Side-chain swaps in a minibinder against a MoxR family ATPase

The target was a MoxR family ATPase from Chloroflexota.

Target sequence: MGYPSPEEERRLLTHLRRVHPIETLRPVTDTDTLAAMQPQVWDVHVDETLQDYIVALAGATREHPDLALGASPRASLALFRASQALAALRGRGHVLPEDVQTLAPDVLTHRLLLKPEAALRGRTPQGVMRDILSETPLPIT

Starting binder sequence: HSELIRIIAIAAYVAAIAAEFGSPRQIRRLVRLLTREMNRRARREGLGRYRLDLEAEFDEDDDGRSITITVTVR

Computed backbone of the complex, before any changes:
């Protein structure tokens, strides 16, 4: 028992495949490892105020005057779960607002649809997301 | 080594979640962040002799876009 050999270390490769529009995780040698990790990620605490913050961010995308379509509830759940995982990666058992803020552009922005008139004015989904993050109050409690 | 595997699995999980919603450019940016966070975490756990690299590959085929996330341990 001791440190893994270089060959054992290289065998930790993880392959995840996702097909559009149906997401299917293909089993690979490391897929059982990912399945074992899901319960540990889901145990990361998300305070009710942070849950409200995630909902508020998604809600702001749905109500933003420059957007025709905002973030789906599936995107909100994805942000919730990704925030738990990032907190765990950073060595914490709870989510902080900065975890959510770091991930929101990467999880929410791609599915935002601008209104045609906003696009003609030079608006971008990235700019709208940036504005929403700056304008949505951080949870204090 | 279970802690190293845990670090890798968490980062891959974040990347997989984000890939459902993000553009290729945004996912590549996130991959660089996750690579940094994985290695920072590994150093804190006494595993700093390992170098972890996370890569994302995008492929479009008859079934639509697929994303393969690979983590390499050196």
């Amino acid at each position: 028992m001791g440190y893994p050999s270089p060959e054992e270390e290289r065998r930790l490769l993880t392959h995840l495949r996702r097909v559009h529009p149906i997401e299917t995780l293909r089993p690979v040698t490391d897929t059982d490892t990912l399945a074992a990790m899901q319960p540990q990620v889901w145990d990361v605490h998300v305070d009710e105020t942070l849950q409200d913050y995630i909902v508020a961010l998604a809600g702001a995308t749905r109500e933003h005057p420059d957007l025709a379509l905002g973030a789906s509830p599936r995107a909100s759940l994805a942000l919730f779960r990704a925030s738990q995982a990032l907190a765990a990666l950073r060595g914490r058992g709870h989510v902080l607002p900065e975890d959510v803020q770091t991930l929101a552009p990467d999880v929410l922005t791609h599915r935002l649809l601008l209104k045609p008139e906003a696009a003609l004015r030079g608006r971008t989904p990235q700019g709208v997301m940036r504005d929403i993050l700056s304008e949505t109050p951080l949870p204090i409690t | 080594h279970s802690e190293l595997i845990r670090i890798i699995a968490i980062a891959a999980y974040v990347a997989a979640i984000a890939a459902e919603f993000g553009s290729p450019r945004q996912i590549r940016r996130l991959v660089r962040l996750l690579t940094r966070e994985m290695n920072r975490r590994a150093r804190r756990e006494g595993l700093g002799r390992y170098r972890l690299d996370l890569e994302a590959e995008f492929d479009e085929d008859d079934d639509g876009r697929s994303i393969t996330i690979t983590v390499t341990v050196r």

Every structure and outcome described here was predicted by computer, and none was measured in an experiment.

The first variant carried A19→Y + G64→R, and the modelled interface deteriorated. Binder A19, in helix 1, had made no consistent contact, while loop residue G64 had grazed target H20. The variant could not be placed reliably on the target, so neither swap could be singled out, and the starting design remained the parent sequence.

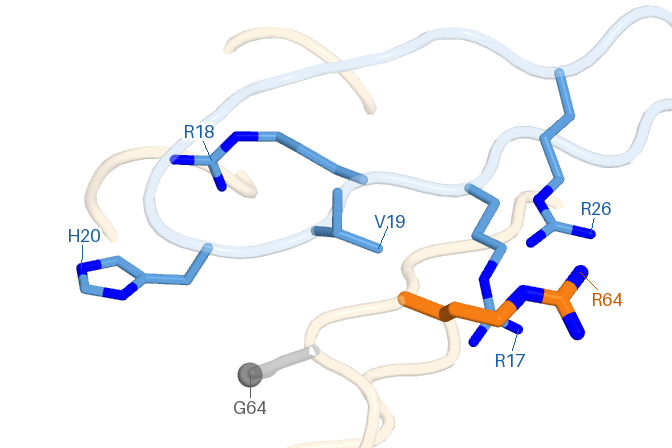
G64→R is overlaid on the parent pose, with the old residue in gray, the new in orange and target R17, R18, V19, H20 and R26 in blue. Dashes in these pictures mark polar contacts in a single prediction; the description keeps to bonds found in a majority of the models.

The loop swap S23→I left the modelled interface about the same. Isoleucine rested against target H110, as serine had. The binder shifted, bringing its L33 against target T102 while its R6 and I8 left target M37 and L12, respectively. These changes may have offset each other, and serine was retained.

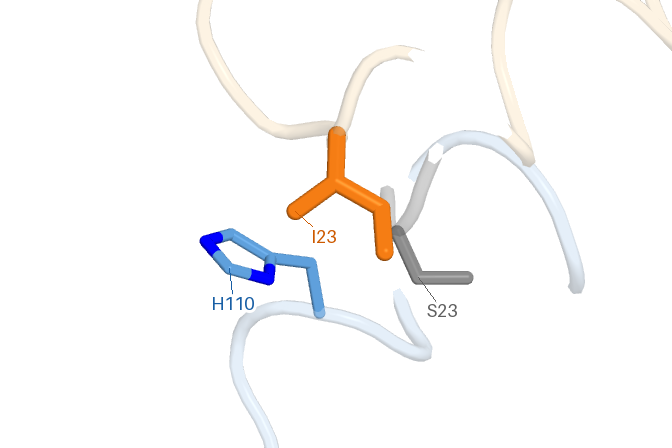
S23→I is shown beside target H110.

With G22→E + S66→A, the modelled interface deteriorated sharply. Binder loop residue G22 had brushed target D106 and H110, and S66, in strand 2, had leaned on target R17. Glutamate might have been repelled by the target's acidic D106, but no dependable pose emerged to support this, and the swaps were not separated. Both were dropped.

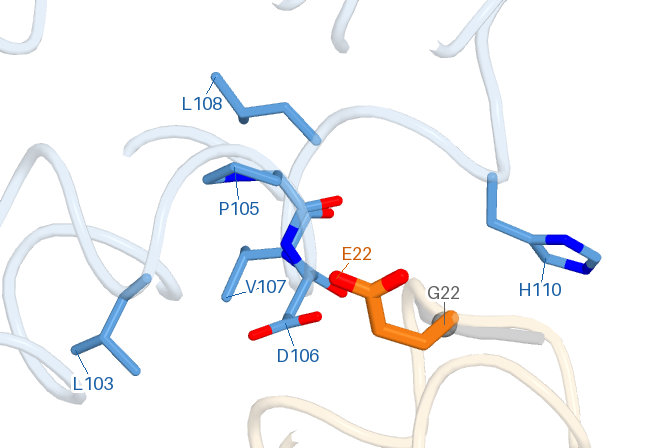
G22→E is overlaid on the parent pose near target L103, P105, D106, V107, L108 and H110.

I10→L, in helix 1, improved the modelled interface greatly. Isoleucine had sat among target M37, A85, A88 and L89, and leucine kept all but A85. Binder I5 and R6 also lost their packing against target T33 and M37, so added contacts did not explain the gain. Leucine branches farther from the backbone and generally suits helices better, which may have eased its fit into this hydrophobic patch. The variant became the parent sequence.

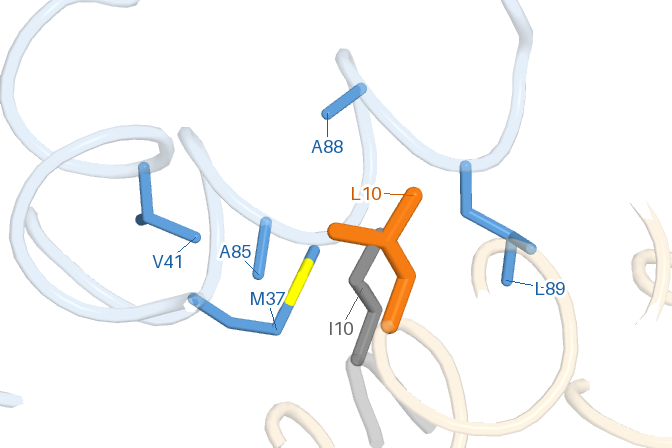
I10→L appears among target M37, V41, A85, A88 and L89.

Combining I7→F + Q26→M made the modelled interface deteriorate. In helix 1, either residue at position 7 only skimmed target L89. In helix 2, Q26 had hydrogen-bonded to the backbone of target P105, whereas methionine lay against target T109. The binder moved, losing the hydrogen bond from its R6 to target Q40 and some packing with target L12 and L16. Removing the glutamine amide was a plausible, though unisolated, cause, and neither swap was kept.

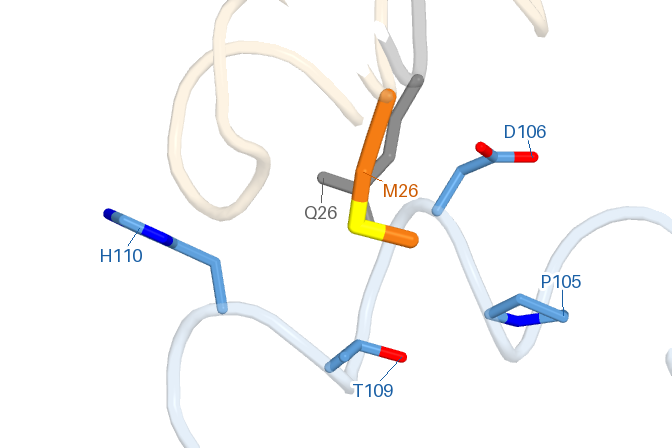
Q26→M is drawn with target P105, D106, T109 and H110.

After the loop swap G22→A, the modelled interface improved. Like glycine, alanine made only glancing contact with target D106 and H110. The pose changed, separating binder I8 from target L12 and breaking the backbone hydrogen bonds from binder I69 and V71 to target T14 and L12. These losses offered no explanation, although alanine may have steadied the loop by restricting its backbone. A22 joined L10 in the parent sequence.

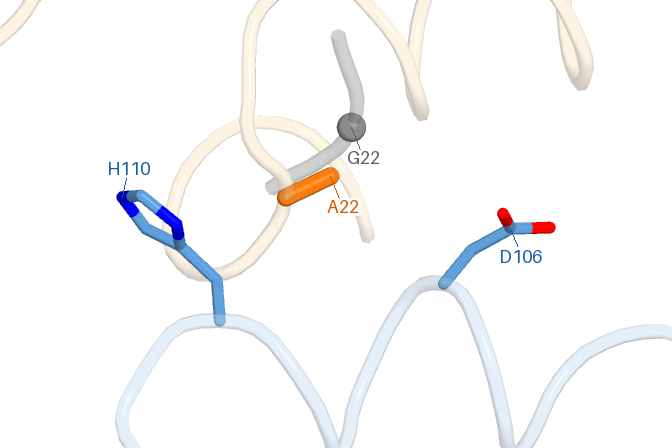
G22→A is shown next to target D106 and H110.

T68→D, in strand 2, made no appreciable difference to the modelled interface. Although the pose moved, neither side chain held a lasting contact with the target, so the new charge apparently found no partner. The swap was set aside.

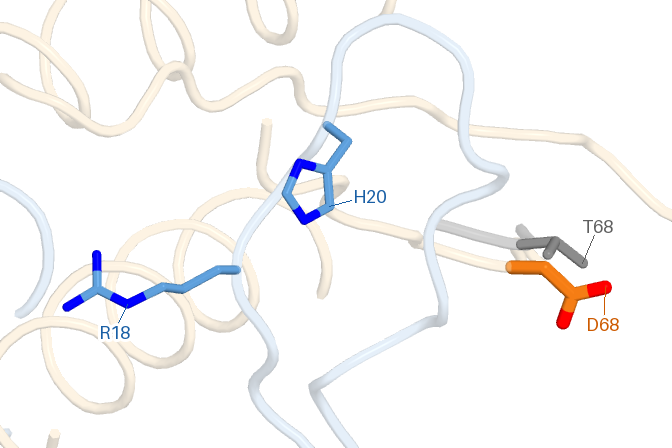
T68→D appears with target R18 and H20.

The variant E20→Q + V73→A left the modelled interface essentially level. In helix 1, glutamine preserved a backbone hydrogen bond with target R111 but gave up the salt bridge to target R74. In strand 2, alanine lost valine's faint contacts with target T24, L25 and V28. The salt bridge thus seemed dispensable in this pairing, but the parent sequence stood.

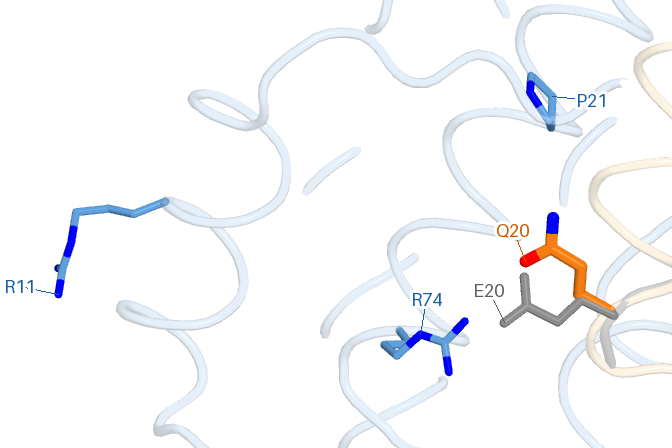
E20→Q is drawn with target R11, P21 and R74.

With I69→W, the modelled interface held steady. Isoleucine at this strand 2 position no longer engaged the target consistently, and tryptophan did not either, despite a shift in pose. The larger hydrophobic surface presumably had nothing to bury itself against, and it was not adopted.

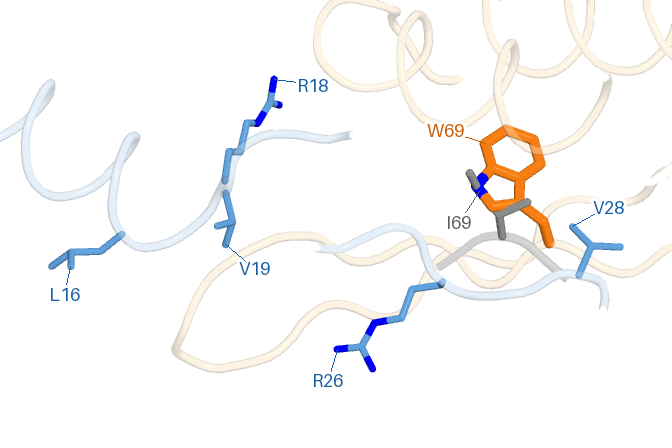
I69→W is shown with target L16, R18, V19, R26 and V28.

E55→D, in strand 1, had little effect on the modelled interface. The swap shortened the side chain while conserving its charge. The binder moved, but neither acid made a persistent target contact, and glutamate stayed.

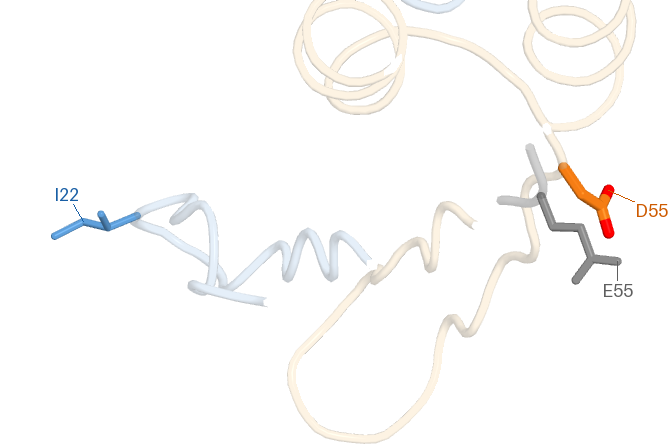
E55→D appears with target I22.

When A22→Y was introduced in the loop, the modelled interface deteriorated. Tyrosine pressed against target D106, which alanine had only brushed, and binder R29 gained a hydrogen bond to the backbone of target T102. In the altered pose, however, binder V14 left target L86 and binder S23 left target H110. The bulky ring may have displaced its neighbours, suggesting that this position suited a small side chain. Alanine was retained.

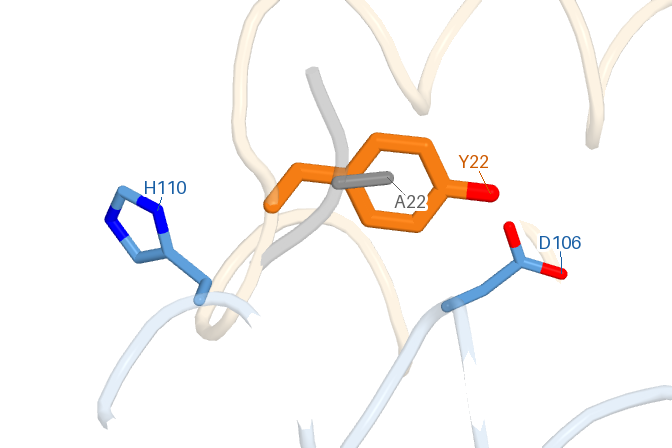
A22→Y is drawn beside target D106 and H110.

The helix 1 pair I5→D + I17→E improved the modelled interface. Binder I5 had rested on target T33, whereas aspartate merely grazed target P27. Glutamate at position 17 kept isoleucine's contacts with target R81 and A82 but lost A78, and the new pose put binder R65 near the similarly charged target R111. An acid might have suited the positive surroundings of target R81, although no salt bridge appeared there and neither swap could be credited alone. Both entered the parent sequence.

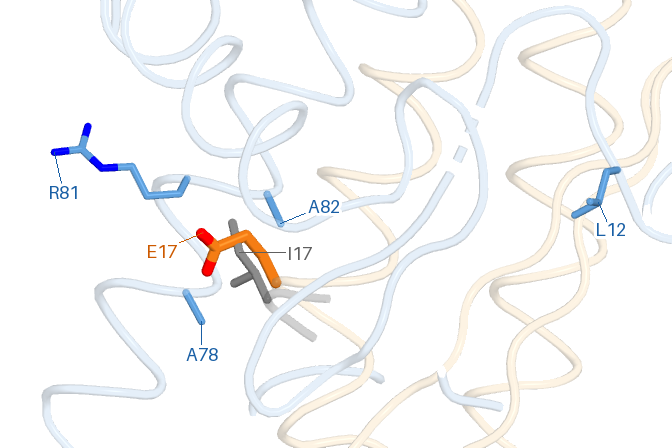
I17→E is shown with target L12, A78, R81 and A82.

A12→Y, in helix 1, left the modelled interface much as it was. Tyrosine turned a marginal contact with target L34 into fuller packing, and binder R65 moved away from target R111 as the pose adjusted. Both changes looked chemically favorable, yet they brought no clear benefit, and the swap was not carried forward.

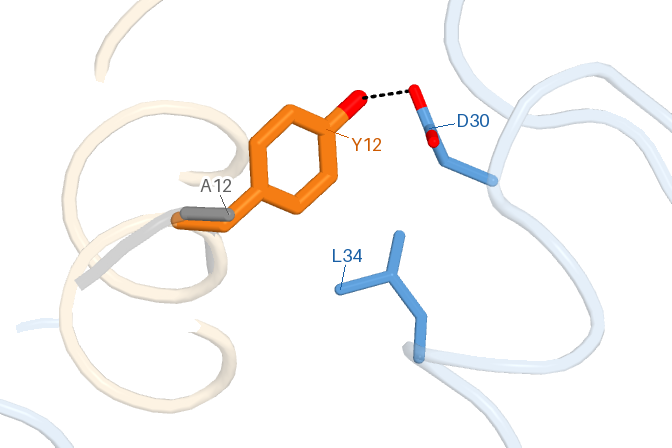
A12→Y appears near target D30 and L34, with the parent overlaid on the variant's pose.

Following I67→P, the modelled interface neither improved nor deteriorated. Isoleucine had lacked a stable contact, while proline lightly met target T29, and the repositioned binder laid its R41 against target G91. Proline often disrupts strands, so its tolerance suggested that this part of strand 2 contributed little to the interface. The parent sequence was kept.

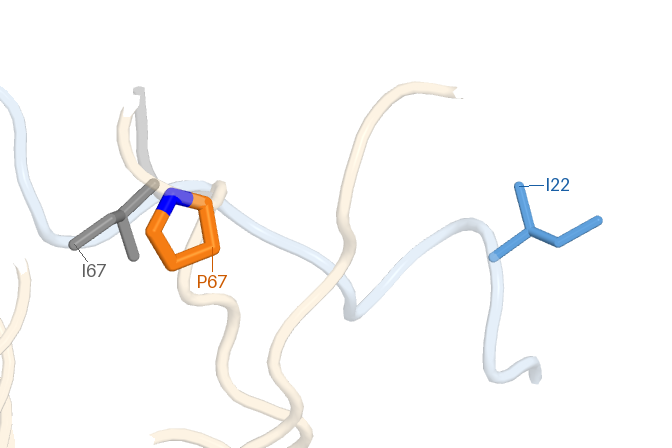
I67→P is drawn with target I22.

The strand 2 swap R65→M produced no real change in the modelled interface. It removed a positive charge near target R111, and methionine just reached target L13. Any repulsion between the arginines was therefore probably minor, and binder R65 remained.

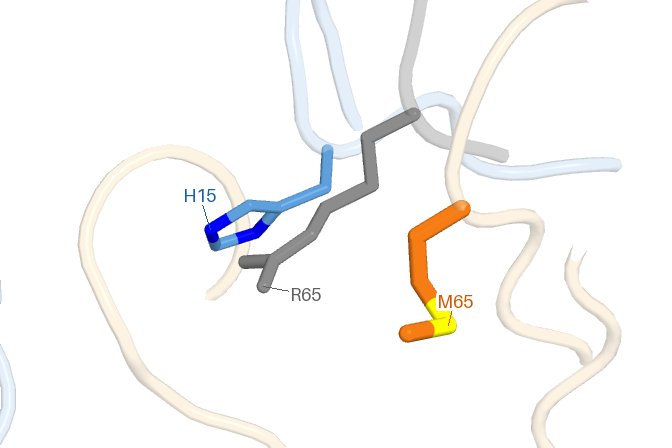
R65→M is shown with target H15, the parent being overlaid on the variant's pose.

With Y13→L + T72→Q, the modelled interface stayed about the same. In helix 1, Y13 had nestled against target L34, Q38, V41 and A85 and hydrogen-bonded to target W42, whereas leucine retained only Q38. In the shifted pose, strand 2 position 72 traded slight contacts with target R10 and R11 for another with L25. The contacts did not explain why losing the tyrosine cost so little, and neither swap was adopted.

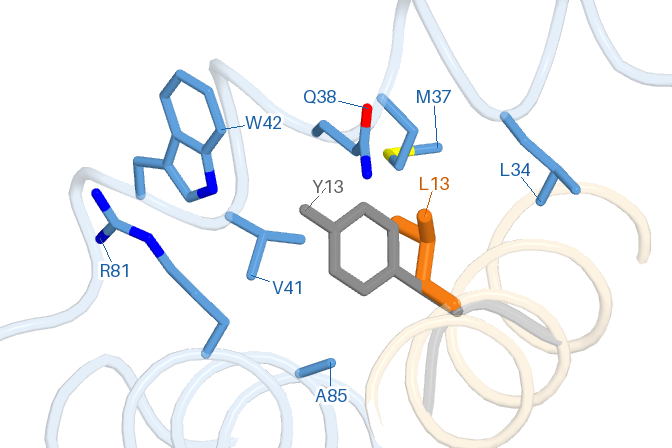
Y13→L appears among target L34, M37, Q38, V41, W42, R81 and A85.

The best design overall carried I5→D + I10→L + I17→E + G22→A. Its modelled interface was predicted with confidence and had improved greatly over that of the starting design.

Final binder sequence: HSELDRIIALAAYVAAEAAEFASPRQIRRLVRLLTREMNRRARREGLGRYRLDLEAEFDEDDDGRSITITVTVR

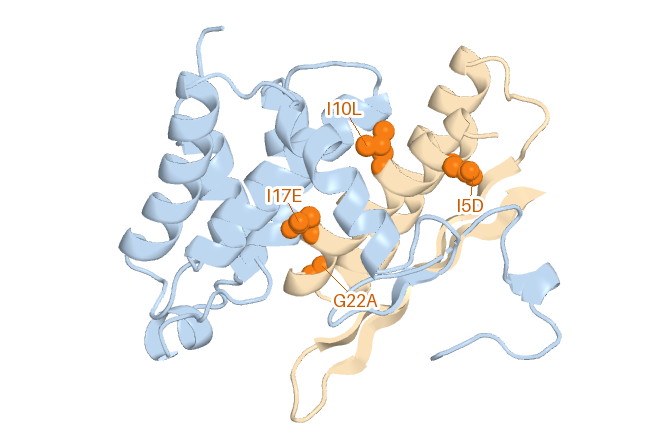
The whole final complex is shown with the target in pale blue, the binder in pale orange and the side chains that differ from the start as orange spheres.

The predictions favored a binder that met this target mainly through its helices. On helix 1, the clearest preference was for leucine over isoleucine at position 10, against target M37, A88 and L89. Binder V14 extended the hydrophobic face to target A85, L86 and L103, and binder F21 to target R74, A75, A78 and V107, though neither was varied. Acidic residues at binder positions 5 and 17 were favored as a pair. Binder Y13 and E20 also engaged the target, but each was replaced in a double swap at little cost.

Helix 2 supplied mostly polar partners. Binder R29 and E37 formed salt bridges with target D106 and R90, respectively, while binder Q26, R41 and R44 hydrogen-bonded to the target backbone and L30 and L33 added packing. Of these, only Q26 was swapped, and its exchange for methionine was disfavored in combination with I7→F.

Between the helices, the predictions favored a small alanine at position 22 over glycine or bulky tyrosine. They also argued against G22→E + S66→A and A19→Y + G64→R. Swaps confined to the strands made little difference, and the gains came instead from close attention to side-chain shape and charge along helix 1 and the loop that followed it.